Design review: a minibinder against peptidoglycan hydrolase FlgJ

The starting design is a 64-residue minibinder with three helices and a loop at each end, modelled against the peptidoglycan hydrolase FlgJ from Prevotellaceae. All structures and outcomes here come from comparing computed models of the complex, and none is measured.

Target sequence: MTNQQKVFCKAVYAAACALYLKDKDNCVSPLFTTAQAMLESGWGKAAIGNNLFGMTVGSSWTGKRQLVTTREVFSTPHKKFNAPECIISITPLKSGRYLYRCKRLFRDYATLEEGLKDHNALFKKQIYADAWPYRLYPKEFARRISDKIGEMYATDPLYSRTLCRMIDIVASIV

Starting design: MRPSQGKRLDPGDVFIQMMAENNPDDEKLKEIKEQWEKLSDEEKEKYIWEYLELLLTGDPSVLI

This is the structural model for those sequences.
Amino acid sequence: MTNQQKVFCKAVYAAACALYLKDKDNCVSPLFTTAQAMLESGWGKAAIGNNLFGMTVGSSWTGKRQLVTTREVFSTPHKKFNAPECIISITPLKSGRYLYRCKRLFRDYATLEEGLKDHNALFKKQIYADAWPYRLYPKEFARRISDKIGEMYATDPLYSRTLCRMIDIVASIV
Amino acid sequence: MRPSQGKRLDPGDVFIQMMAENNPDDEKLKEIKEQWEKLSDEEKEKYIWEYLELLLTGDPSVLI
């Protein structure tokens, strides 16, 4: 792991801690937030500006948007996107699934803090109500969110295990 | 709400991409998926890190 990756990890953690201290009742653990940011952004390499969690635009998003080249996997080669979203290429995988290079709309945050606030707000949705009481226990929270069919997070047991190991790695840095 | 988002390329897909011959039949693919499920958590972790490295290349075909 590079020094630049460690610096980025510490910066995200500091911002998550600052937000937590200002708004304790509305935040998950800063350690959890940082670990998930590192996992989802590949230690920052795949970050979409201040959008560390790949937060897409939805019908309720009224903030700024950005059109970003990304990769998504579908079970079919026949997906259609509405402009300005578009398909650049489709590569068949040996698994029988399809890797799309495409341009998709993501939330465009002016600051790191704005992105972290939006991420915290995600876990206040009803689908996470059973997990929310455990939000300050990073590993327990990680396990409980992975048991939900959610818009953003997989129900894969490997995801929960991976996130828990990332929590340990991040804890060793910060 | 935006229409369905595709999934990320996951470590199981990376394992299959690296281990399978081109155009594997269904029986061979099932065999490789069973191999993936038998791996310990430590062994599977290798393919999580291969996934992260793929983010730099942008093309899973270079994992061979």

The binder's third helix lies along a target helix, setting I48 and W49 against target L158, T162, M166 and I169, while binder D41 and E45 pair with target R161 and R165. The binder's N-terminal loop reaches target E40 and V73, and its first helix sits beside target K94, S95 and R97.

Round 1 tries R8N+Q17E+L29V. Binder R8 forms a salt bridge with target E40, Q17 hydrogen-bonds to target K94, and L29 in the second helix rests on target S95. The variant ranks lower than the starting design, which remains the working design. It cannot be placed reliably on the target, and no single mutation can be blamed.

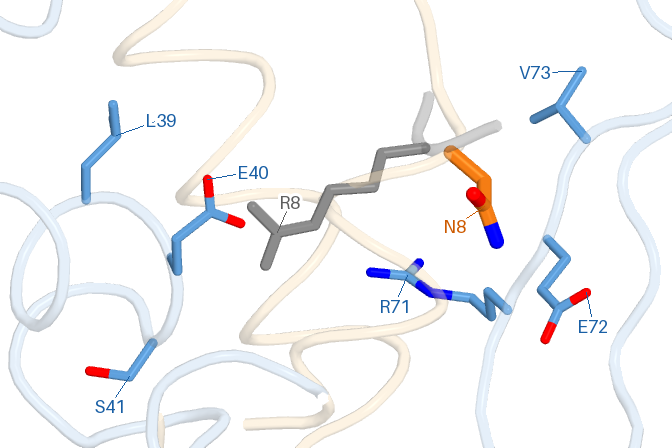
R8N near target E40, R71 and V73, with the old side chain gray, the new one orange and target residues blue. Each close-up shows one of several predicted models, with close polar atoms joined by dashes; the text goes by what most predictions agree on, which may be fewer bonds.

Round 2 makes D41E in the third helix, where the aspartate lies against target R161 in a salt bridge. The mutation is predicted to strengthen binding and enters the working design. E41 keeps the bridge and adds a backbone hydrogen bond with R161. Elsewhere, binder W49 gains contact with target R165, while P11 and Q17 lose contacts. The longer acid may let the helix settle more favorably.

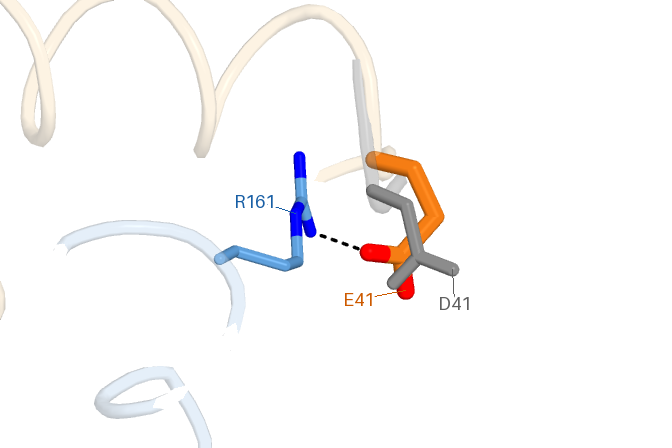
D41E beside target R161.

Round 3 tests D13Y, replacing a first-helix aspartate that pairs with target R97. Predicted affinity is much lower, and no dependable binding mode emerges. Tyrosine gives up the charge and adds a bulky ring, either of which could be responsible.

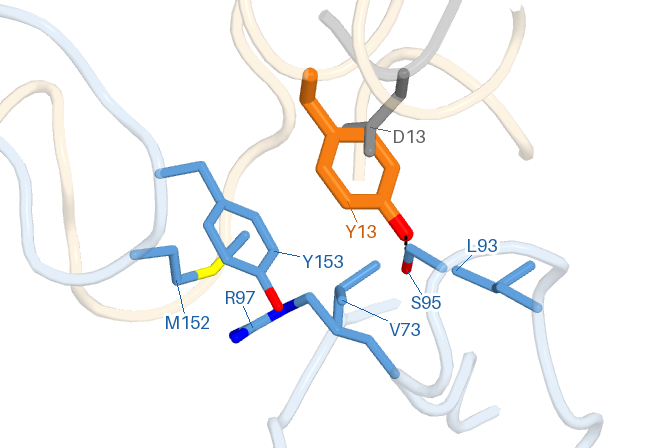
D13Y among target L93, S95 and R97.

Round 4 introduces E45V in the third helix, where the glutamate bridges target R161 and R165. The variant underperforms badly in silico. Its placement is uncertain, but a short nonpolar side chain would deprive both arginines of a partner, and valine is also less suited to a helix.

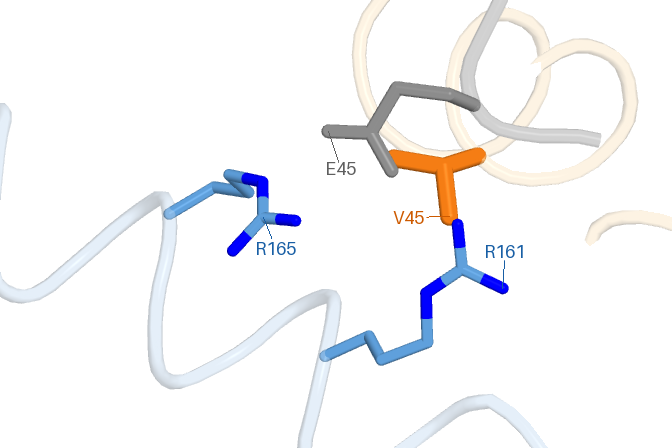
E45V beside target R161 and R165.

Round 5 makes K44R on the same helix, where the lysine leans on target L158. This is predicted to weaken binding. R44 forms a salt bridge with target D156 but also comes close to target R161. That repulsion, or the loss of the leucine contact, may outweigh the new pair.

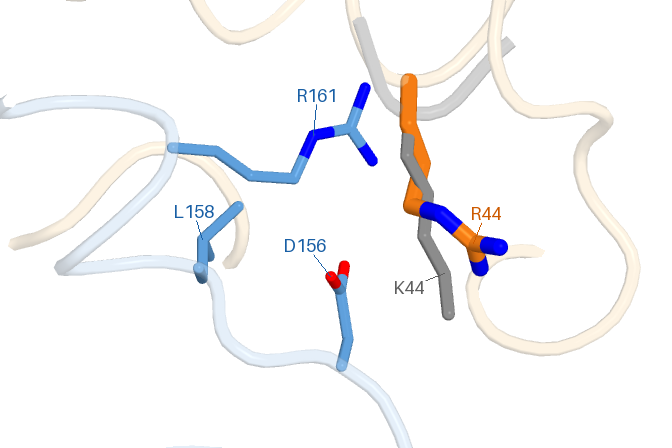
K44R with target D156, L158 and R161.

Round 6 tries K7M in the N-terminal loop, at a residue whose backbone hydrogen-bonds to that of target V73. The variant is predicted to bind more tightly, so K7M joins D41E. The backbone bond survives and methionine lies against target R97, although binder D10 and K44 lose some packing. A neutral, flexible side chain probably suits the arginine's surroundings better than another positive charge.

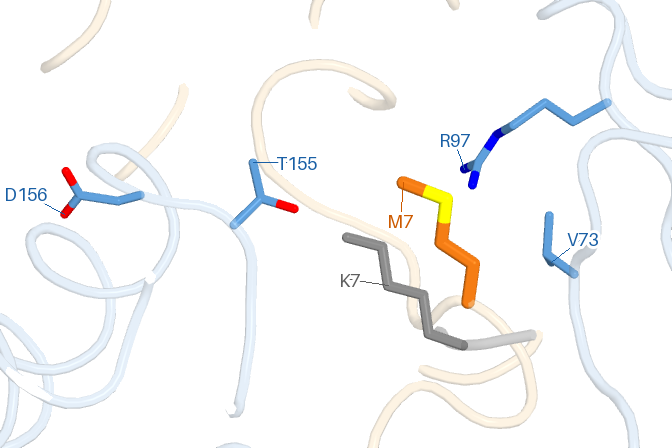
K7M near target V73 and R97.

Round 7 tests P60V in the C-terminal loop, where proline only grazes target K45. It ranks far lower. Valine finds no lasting partner, and binder L55 loses its backbone hydrogen bond with target K45, while Q17 regains contact with target K94. In this version of the binder, proline may help position the end of the third helix.

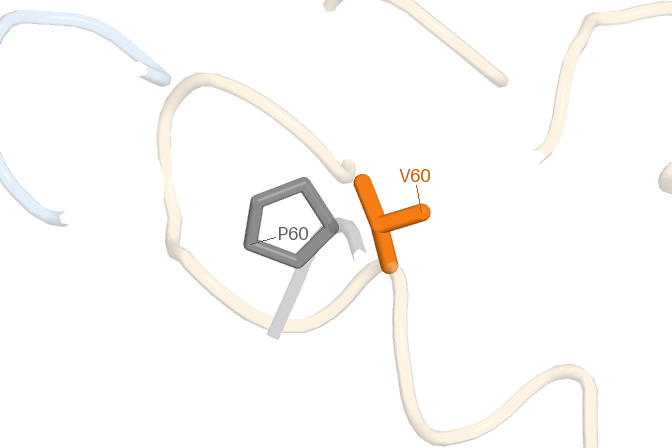
P60V, with no target residue close enough to be drawn.

Round 8 makes E41R, replacing the glutamate that holds target R161 through packing, a salt bridge and a backbone hydrogen bond. Predicted affinity falls sharply. The model settles on no clear complex, plausibly because two positive charges would now face each other.

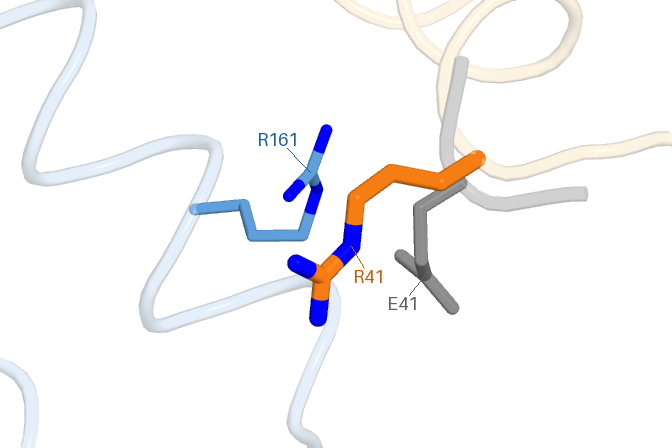
E41R beside target R161.

Round 9 combines M1E+R2F+P11W. Binder M1 brushes target M55, L122 and K125, R2 lightly meets target M152, Y153 and A154, and P11 in the first helix sits against target L158. The combination is predicted to bind much more weakly, and its position is unresolved. Tryptophan might crowd L158, but the three effects cannot be separated.

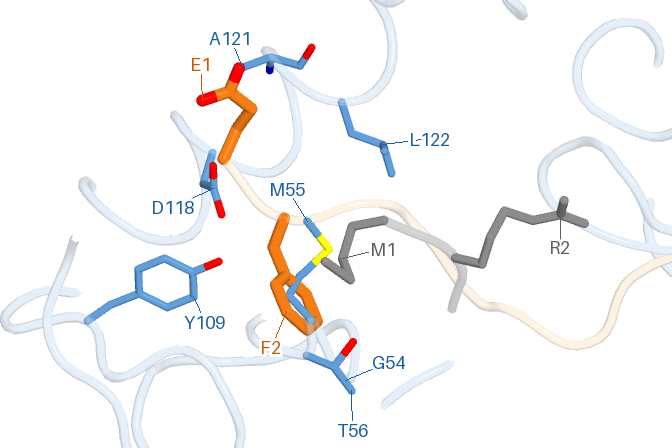
R2F and M1E near target M55, T56 and L122.

Round 10 tries L55Y near the end of the third helix. The leucine fits against target L39 and G42 and makes a backbone hydrogen bond with target K45. The variant ranks far below the working design. No trustworthy arrangement is found, and the space beside the glycine may simply be too tight for tyrosine.

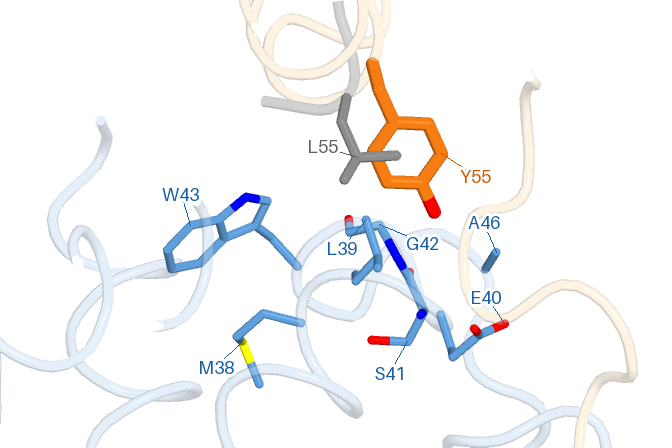
L55Y among target L39, G42 and W43.

Round 11 makes L29A, shortening the second-helix leucine that touches target S95. This is predicted to weaken binding greatly, leaving the binder without a well-defined position. So modest a contact hardly explains the loss, and leucine may also support the binder's own fold.

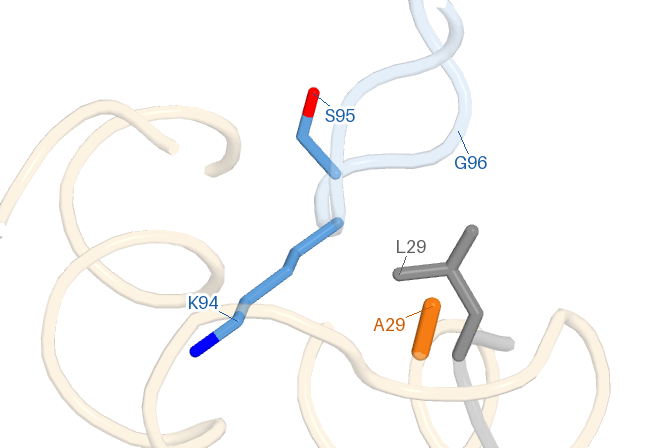
L29A near target K94, S95 and G96.

Round 12 combines L9P+L56R+P60V. In the binder's loops, L9 skims target V73 and R97, and P60 skims target K45. L56 in the third helix contacts target M1 and W43 and has a backbone hydrogen bond with target Q5. The variant strongly outperforms the working design in silico, and all three mutations are carried forward.

R56 keeps the leucine's contacts, adds packing against target Q5 and gains a backbone hydrogen bond with target K45. Neither P9 nor V60 touches the target consistently. Binder M7 and I64 now pack against target V73, while I16 leaves target S95. Arginine's long chain may preserve leucine-like packing with greater reach, and P9 may stiffen its loop, but neither is tested alone. P60V ranks far lower by itself, so its cost is apparently offset or removed in this combination.

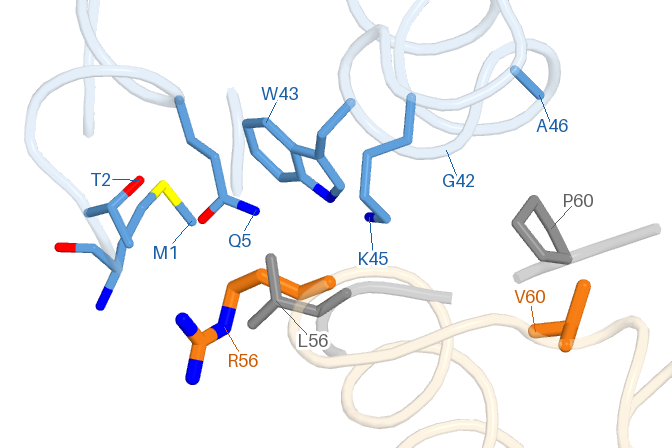
L56R and P60V, with target M1, Q5, W43 and K45.

Round 13 tests L52Y, at a third-helix leucine lying against target T162 and R165. Predicted affinity is far lower, with no reliable geometry for the complex. The larger, more polar ring probably fits poorly between the two helices.

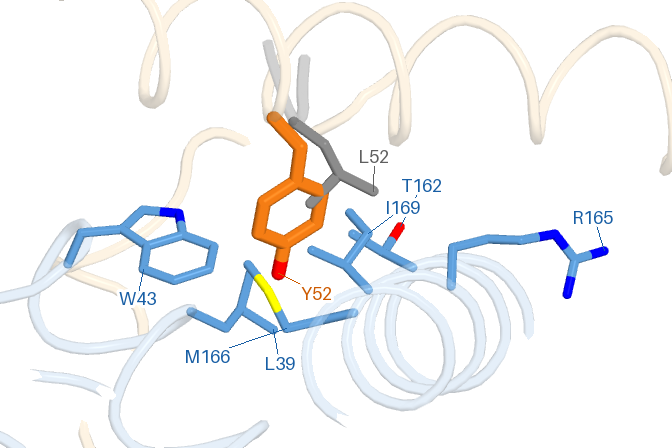
L52Y among target T162, R165 and M166.

Round 14 tries P11Y+D13Y+L29D. Binder P11 contacts target L158, D13 pairs with target R97, and L29 touches target S95. The set underperforms by a wide margin in silico and yields no convincing complex. This agrees with the results for D13Y and L29A alone, though each mutation's share is unknown.

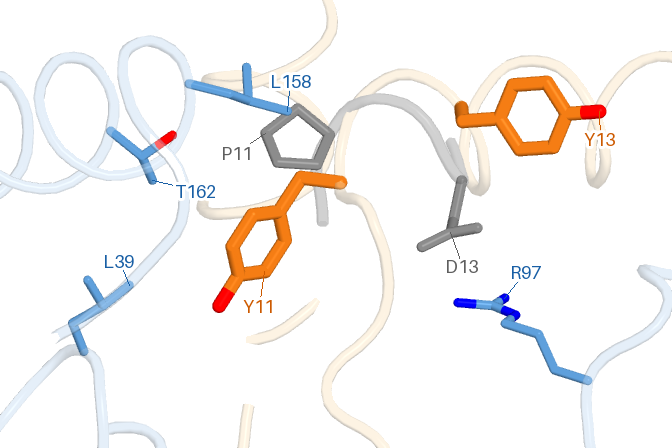
P11Y and D13Y near target R97 and L158.

Round 15 makes E41Q. In the current working design, the glutamate lies against target R161 and shares a backbone hydrogen bond with it. The variant is predicted to bind far more weakly, and its docking is uncertain. Glutamine is nearly the same size but neutral, which suggests that charge matters here even though the working model no longer shows a direct salt bridge.

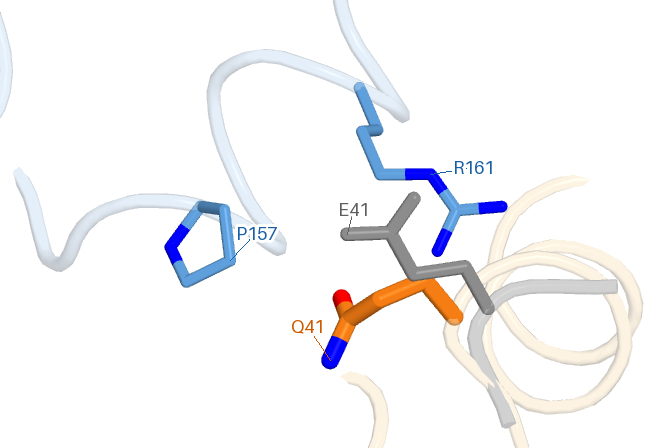
E41Q beside target P157 and R161.

Round 16 tests P3W in the N-terminal loop, where proline rests on target G54 and M55 and makes a backbone hydrogen bond with target T56. Predicted affinity is essentially unchanged, and P3 stays. Tryptophan lies against target Y153 and Y159 instead. Binder R2 loses its contact with Y153, and N23 gains a hydrogen bond to target K94. The gains and losses appear to cancel.

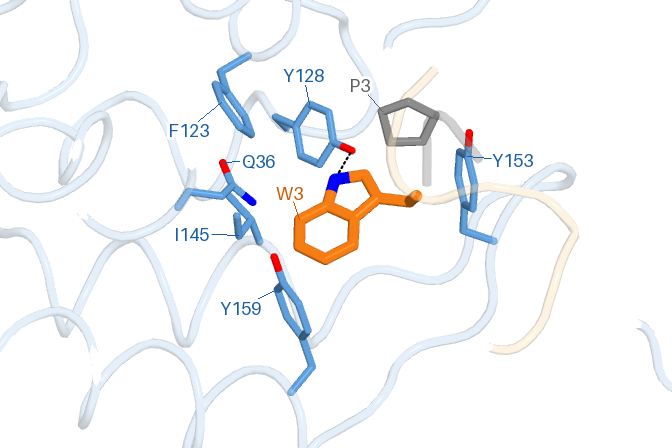
P3W among target Y128, Y153 and Y159.

The best design overall comes from round 12 and carries K7M+L9P+D41E+L56R+P60V. It ranks far higher than the starting design, and its interface is predicted with confidence.

Final design: MRPSQGMRPDPGDVFIQMMAENNPDDEKLKEIKEQWEKLSEEEKEKYIWEYLELLRTGDVSVLI

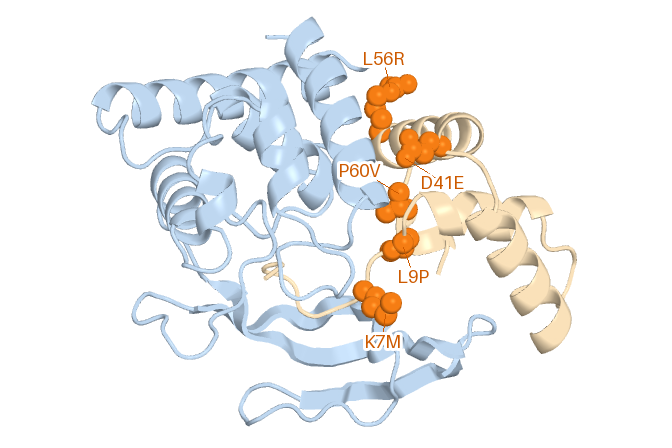
The final complex, with the target pale blue, the binder pale orange and side chains that differ from the start as orange spheres.

The predictions favor a binder whose third helix presents acids to target R161 and R165, with glutamate the best residue tried at positions 41 and 45. Beside them, binder I48, W49 and L52 supply nonpolar packing along the target helix, though positions 48 and 49 are untested. Leucine is preferred over tyrosine at both 52 and 55. Near target S95 and R97, the models favor aspartate at binder position 13, leucine at 29 and methionine over lysine at 7. Arginine at 56, against target M1, Q5 and W43, is supported only together with P9 and V60, while position 3 accepts proline or tryptophan.

The changes to avoid, on these predictions, are removing the negative charge at 13, 41 or 45, placing arginine at 44 close to target R161, trimming L29, and making P60V by itself.